Mutating a minibinder against a ricin B lectin domain protein

The target was a ricin B lectin domain-containing protein from Saccharopolyspora: MKRARWMLGALGAMAALAMAPALPASAQTDWGYSTEITNVANGAHWTVQPSSQVVSSSTLPMELLGQNAQWRVQRQFDGTVTIQNEATGKCAETTLQANEPVFIAPCQPWDENQRWNLSPRWDGVVITPAKAPHLAVVSGADQFRDTTLTLGARPFDQNGNVFDTANAVFRLNY

The starting design was a helical minibinder of 77 residues: QSPEERIARIAARWAREKLREFIRRRADSGLGSGSGSAAARAAFARFMARLIPFVLRTTPDRRRAERILRLILRELQ

Predicted structure:
């Protein structure tokens, strides 16, 4: 059986993870990039307020948010990414549950709940938990306050195809 | 130019831009300028109310935070 068919199955990211070529010994540290993560529907940025345990969605300008809204995205040898906040050094973490926040927690290299897929779209990426690709990060916006970044169930059309909406699409600017 | 002055200028610019957008949105909806003065003051107060907790959370030194907030108000006068 061809590896491409297995990789294109329901868990294509998982297949890529299992079959990814071996990276150099420094693979998890030297190939990361620092970026804003901005929702295409509302322009809100992923940010971490001081002392917060959750990732917020903020329409404040990047010049004020600074490192609180700057994220180091590091590709792992299995094709998933970690998403580390530059201000706190902590990683985005999922509970694998719809309607729950995206949390911030100390980075743990073996924690599968800190692993994410970046699923490409023409207008950005959809960000899904590695262990729950049926969920995606969704962003709301409020002109007068920050909101909490949450997970949402990905919608499907009548043919069973994923039909992500703009509130689940993010642009990475690096 | 101090870091506090830079932060204050950026915050004041953001607040003015948001107020300008608010006023434009009201004019486009036909609410008129007569009722807009009180609404504009209320919107400005809400934008300031958003900036205060941000400055306090990002600036632990109380004296520095107070200086930044005073500079924001001065910039917006």
């Amino acid at each position: 059986m061809k590896r491409a068919r297995w990789m294109l199955g329901a868990l294509g990211a998982m297949a890529a993870l299992a079959m990814a070529p071996a990276l150099p010994a420094s693979a998890q540290t030297d190939w990361g990039y620092s970026t804003e993560i901005t929702n295409v529907a509302n322009g809100a940025h992923w940010t971490v307020q001081p002392s917060s345990q959750v990732v917020s969605s903020s329409t404040l300008p990047m010049e004020l948010l600074g490192q609180n809204a700057q994220w180091r995205v590091q590709r792992q040898f299995d094709g998933t990414v970690t998403i580390q906040n530059e201000a706190t050094g902590k990683c985005a973490e999922t509970t694998l549950q719809a309607n729950e926040p995206v949390f911030i927690a100390p980075c743990q290299p073996w924690d599968e709940n800190q692993r994410w897929n970046l699923s490409p779209r023409w207008d950005g990426v959809v960000i899904t938990p590695a262990k729950a690709p049926h969920l995606a990060v969704v962003s709301g916006a409020d002109q007068f306050r920050d909101t909490t970044l949450t997970l949402g169930a990905r919608p499907f059309d009548q043919n069973g195809n994923v039909f992500d909406t703009a509130n689940a699409v993010f642009r990475l600017n690096y | 130019q101090s870091p506090e002055e830079r932060i204050a200028r950026i915050a004041a610019r953001w607040a003015r831009e948001k107020l300008r957008e608010f006023i434009r949105r009201r004019a486009d909806s036909g609410l008129g300028s007569g009722s807009g003065s009180a609404a504009a003051r209320a919107a400005f107060a809400r934008f300031m109310a958003r900036l205060i907790p941000f400055v306090l959370r990002t600036t632990p030194d109380r004296r520095r935070a107070e200086r930044i907030l005073r500079l924001i108000l001065r910039e917006l006068q």

The site drew mainly on two stretches of the target. One ran from S58 to G66, with nonpolar L60, P61, L64 and L65 around acidic E63. The other comprised polar Q143, aromatic F144, basic R145 and acidic D146. Target loop residues Q49 and P50 completed the surface.

All structures and binding outcomes here came from computation, not measurement. Each candidate was made from the best design so far, the incumbent, and compared with it.

1. W14->I replaced a large aromatic residue in the binder's first helix with a smaller, branched one. The starting design had no reliable placement on the target, so W14 had no assignable contacts. The modelled interaction got weaker. This candidate could not be placed reliably either, leaving the loss unexplained, and W14 stayed.

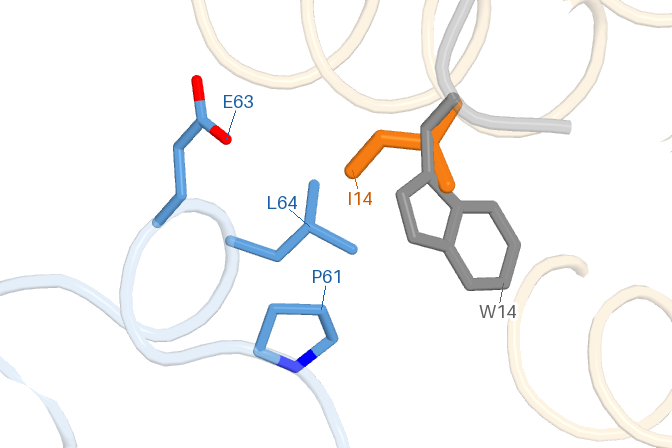
W14->I near target P61, E63 and L64, with the old binder laid onto the new pose, the old side chain in gray, the new one in orange and target residues in blue. Throughout, dashed lines are the polar contacts of just the one model drawn; a bond that most other predictions lack is treated as absent in the text.

2. R50->H exchanged an arginine in the second helix, likewise without known contacts, for histidine. The result was a predicted gain, and this candidate became the incumbent. The binder now had a defined position, with H50 resting against target L60, F144 and R145 and hydrogen bonding to D146. A compact, mostly neutral ring probably suited this mixed surface better than a long cation beside the target's own arginine.

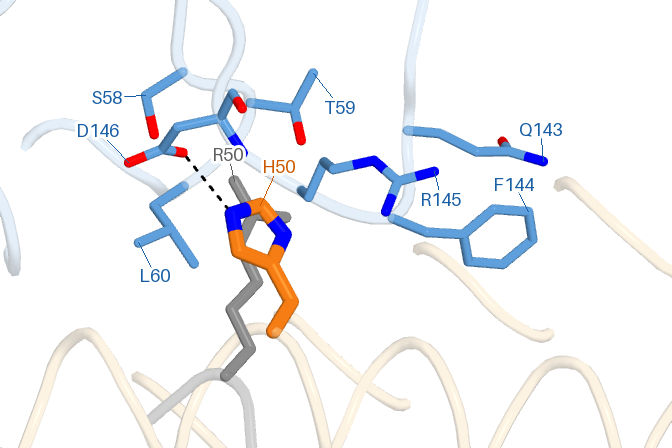
R50->H with target L60, F144, R145, D146 and their neighbors.

3. A11->M lengthened a first-helix side chain that only grazed target L64. It was predicted to be damaging and was dropped. The model no longer settled on a binding arrangement, perhaps because there was little room for anything as large as methionine.

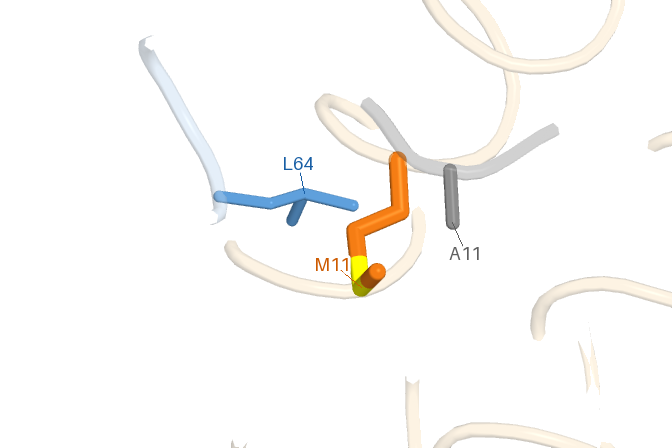
A11->M beside target L64, with the candidate laid onto the earlier design's pose.

4. H50->W enlarged the ring that lay against target L60, F144 and R145 and hydrogen bonded to D146. A large predicted loss followed, and the binder's placement became uncertain. Tryptophan can also donate a hydrogen bond, so its bulk or geometry was the likelier problem.

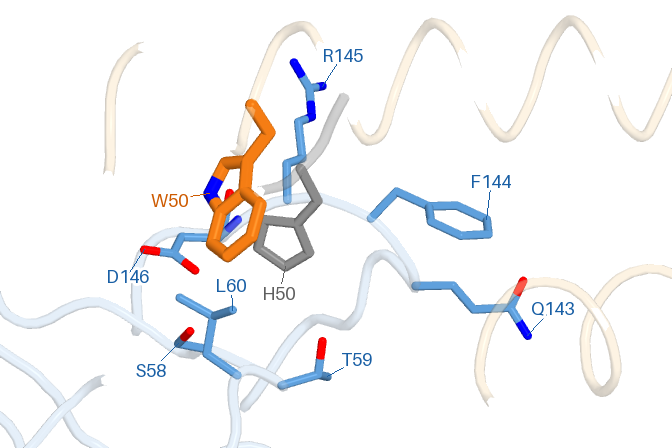
H50->W among target residues S58 to L60 and Q143 to D146.

5. H50->E put an acid in place of the same histidine, next to target R145 and D146. The modelled interaction got much weaker, with no dependable bound arrangement. Glutamate might have paired with R145, but repulsion from D146 and removal of the ring plausibly mattered more.

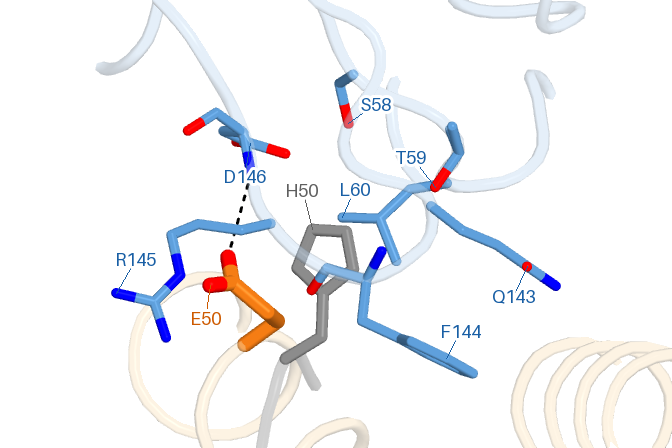
H50->E with target L60, F144, R145 and D146 nearby.

6. R46->Y changed a second-helix arginine that leaned on target F144 while sitting close to the like charge of target R145. The mutation was predicted to be severely damaging. No trustworthy complex emerged, so the cause was unclear, but any relief of charge repulsion evidently failed to make up for replacing the flexible arginine with a rigid ring.

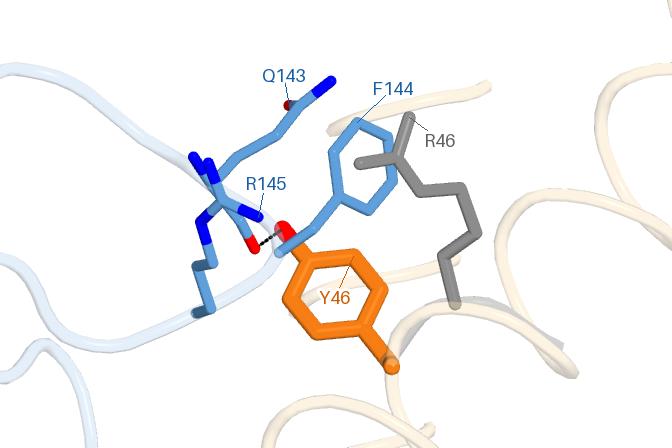
R46->Y alongside target Q143, F144 and R145.

7. I7->R introduced a positive charge in the first helix, where isoleucine made a glancing contact with target L64. Predicted binding fell sharply, and the binder lost its defined position. Isoleucine may have supported the binder's own hydrophobic packing, although the interface contacts could not establish that.

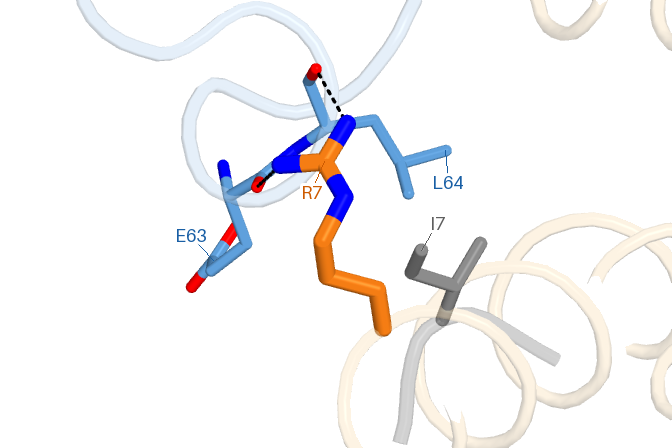
I7->R near target E63 and L64.

8. L51->Y substituted tyrosine for a second-helix leucine that lightly brushed target L60 and L64. This brought a large predicted loss and left the complex unresolved. One possibility was that the bigger, more polar side chain did not fit where the helix met those leucines.

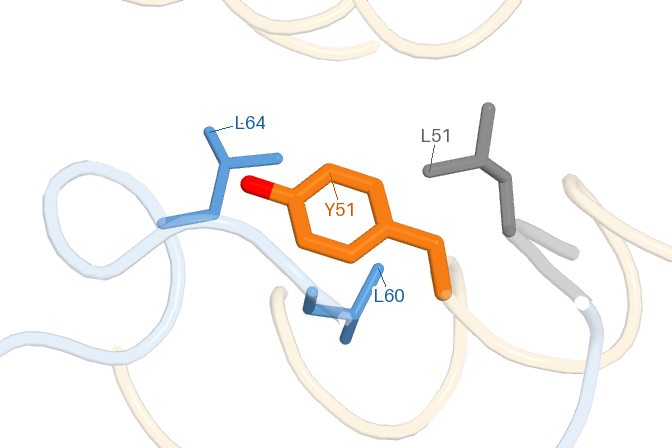
L51->Y with target L60 and L64.

9. F47->L trimmed a second-helix residue that sat against target Q143 and F144. The modelled interaction got stronger, and L47 joined H50 in the incumbent. Leucine still touched F144, while binder F22 gained contact with that ring and binder I10 with target P61. A salt bridge from binder R57 to target D146 disappeared. The smaller side chain may have let the helices settle more closely around F144.

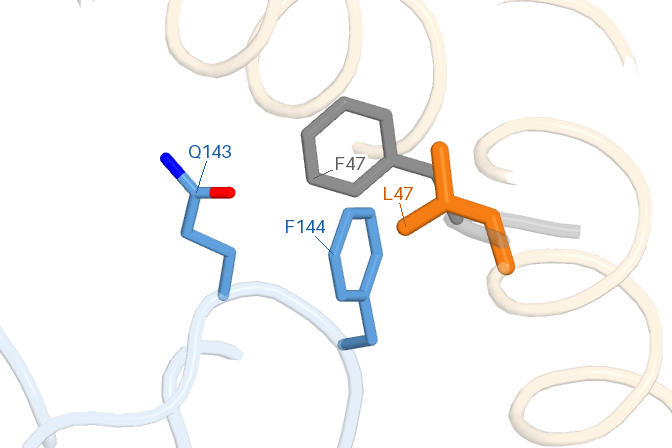
F47->L next to target Q143 and F144.

10. A11->M returned on the new incumbent, where alanine again only skimmed target L64. This time the predicted loss was large. Methionine did pack against L64, and binder K18 reached target F144, but binder A43 lost its contact with that ring. Both attempts were consistent with extra bulk at position 11 displacing the binder.

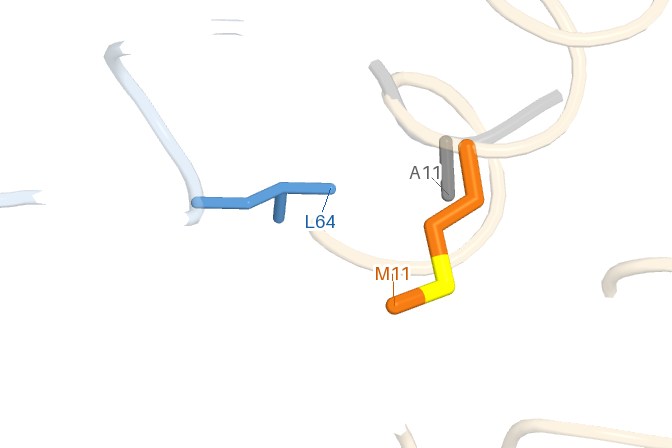
A11->M and target L64 in the design carrying L47.

11. R74->E reversed a charge in the third helix, at a position with no persistent target contact. It was predicted to be tolerated, with essentially no change, and the incumbent stayed. Glutamate made no lasting contact either, which probably explained the indifference.

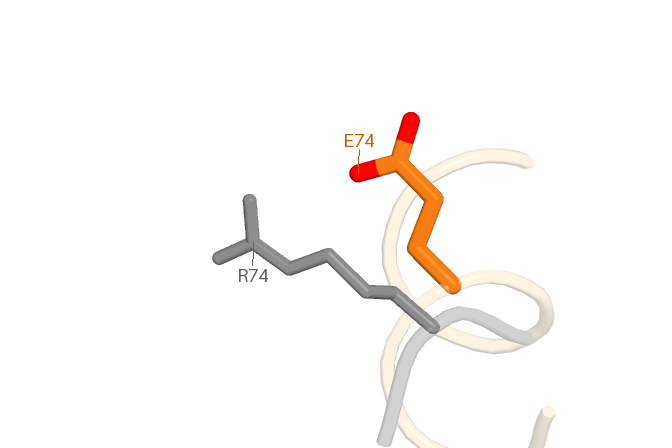
R74->E, with no target residue close enough to be drawn.

12. W14->Y altered the first-helix tryptophan, which in this incumbent covered target T59, L60 and P61 and hydrogen bonded to the T59 backbone. The modelled interaction became far weaker. Tyrosine touched the same residues but lacked the hydrogen bond. Binder I10 also left target P61, and binder F22 and A43 left F144, although R57 regained its salt bridge to target D146. Together with the isoleucine result, this suggested that tryptophan's broad ring and NH donor helped seat the binder.

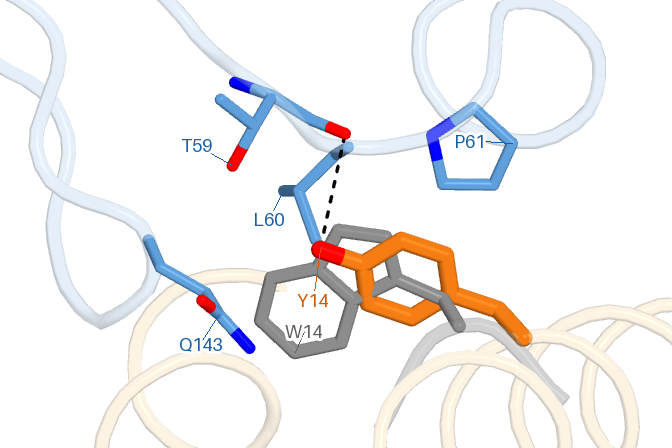
W14->Y with target T59, L60, P61 and Q143.

13. G32->D/I52->T/F54->H combined a loop mutation with two in the second helix. G32 and I52 had no consistent target contacts, while F54 lay against target L60 and L64. The combination was predicted to be highly advantageous, and all three mutations entered the incumbent. H54 kept both leucine contacts, and D32 and T52 stayed out of the interface. Elsewhere, binder R6 formed a salt bridge with target E63, K18 packed against target Q143 and R25 hydrogen bonded to it, while binder I10 lost contact with L64. These changes suggested an adjustment in the binder's shape or seating, but no single mutation could be credited.

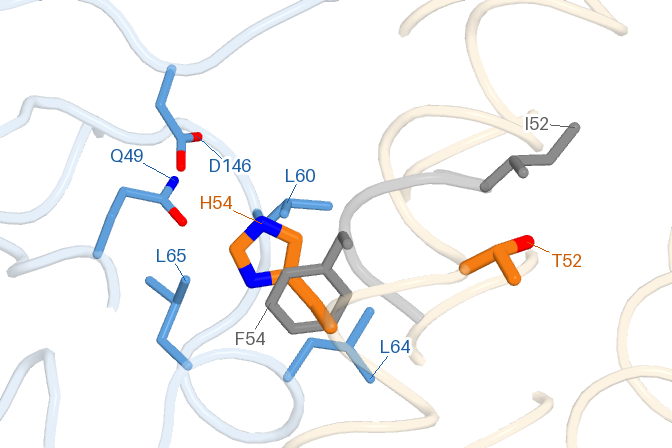
F54->H and I52->T with target Q49, L60, L64, L65 and D146.

14. H50->Q offered a neutral amide in place of the ring that now contacted target L60, F144, R145 and D146, hydrogen bonding to the last. The outcome was a large predicted loss. Glutamine preserved that bond but packed only against R145. Binder W14 also lost a hydrogen bond to target T59, and K18 and L47 came away from target Q143. The bond to D146 was apparently insufficient without the ring's packing.

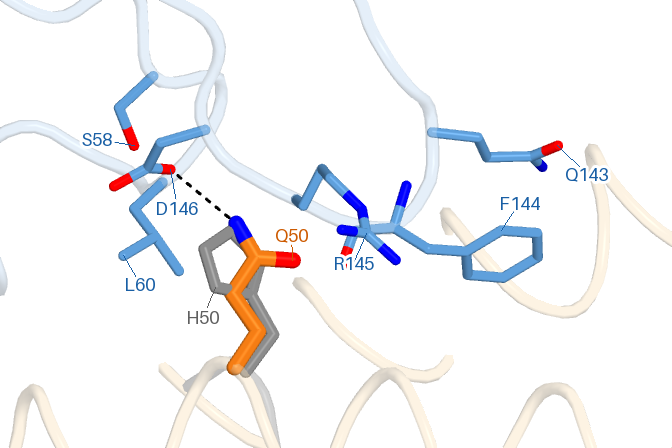
H50->Q amid target S58, L60 and Q143 to D146.

15. H50->D placed a short acid where histidine bridged target L60 and the F144 to D146 stretch. Modelled binding was much weaker, and no convincing placement remained. As with glutamate, the likely explanation was lost packing combined with a negative charge facing target D146.

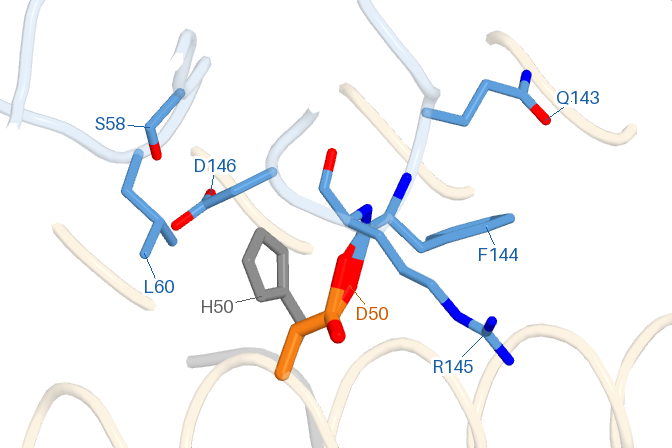
H50->D near target L60, F144, R145 and D146.

16. H50->L/H54->Y/T58->W changed three second-helix residues. H50 had contacted target L60 and F144 to D146, H54 had touched L60 and L64, and T58 had rested on L64 and L65. The modelled interaction got weaker, so the incumbent held. L50 retained packing with target L60, F144 and R145 but lost the bond to D146. Y54 hydrogen bonded to target Q49 and D146 and touched L60 and L65, whereas W58 merely grazed E63. Binder F22 and L51 gained contacts with target Q143 and L60, respectively, but R25 and L47 lost theirs with Q143, and V55 left L64. Reduced coverage of L64 may have outweighed the new bonds, though the mutations' effects could not be separated.

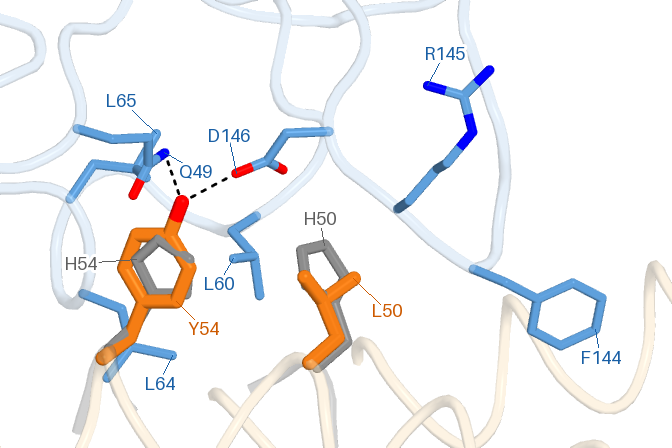
H50->L and H54->Y with target Q49, L60, L64, L65 and F144 to D146.

The best design overall was candidate 13, which carried G32->D/F47->L/R50->H/I52->T/F54->H. It showed a large predicted gain over the start and a confidently modelled interface.

Its sequence was: QSPEERIARIAARWAREKLREFIRRRADSGLDSGSGSAAARAAFARLMAHLTPHVLRTTPDRRRAERILRLILRELQ

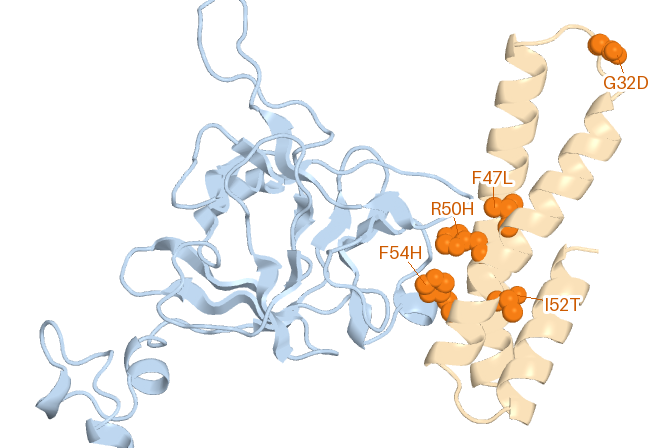
The final complex, with the target in pale blue, the binder in pale orange and side chains that differ from the start as orange spheres.

The predictions favored a binder whose first two helices spanned the target's L60 to L65 patch and its Q143 to D146 stretch. Histidine was the best residue tried at binder position 50, probably because it combined compact packing with a hydrogen bond to target D146. Position 14 favored tryptophan, which covered target T59 to P61 and bonded to the backbone. Around target F144, leucine beat phenylalanine at binder position 47 and arginine beat tyrosine at 46, with binder F22 and A43 adding to the packing.

Other contacts in the best model were never tested individually. Binder H54, V55 and T58 covered the target's leucines, I10 met target P61 and E63, and R57 met P50. Binder R6 paired with target E63, while K18 and R25 engaged Q143.

The predictions disfavored acids, arginine, glutamine and tryptophan at binder position 50, as well as isoleucine or tyrosine at 14. They also favored leaving I7, A11 and L51 alone: although these binder residues scarcely touched the target when mutated, each larger replacement tried there weakened the modelled interaction.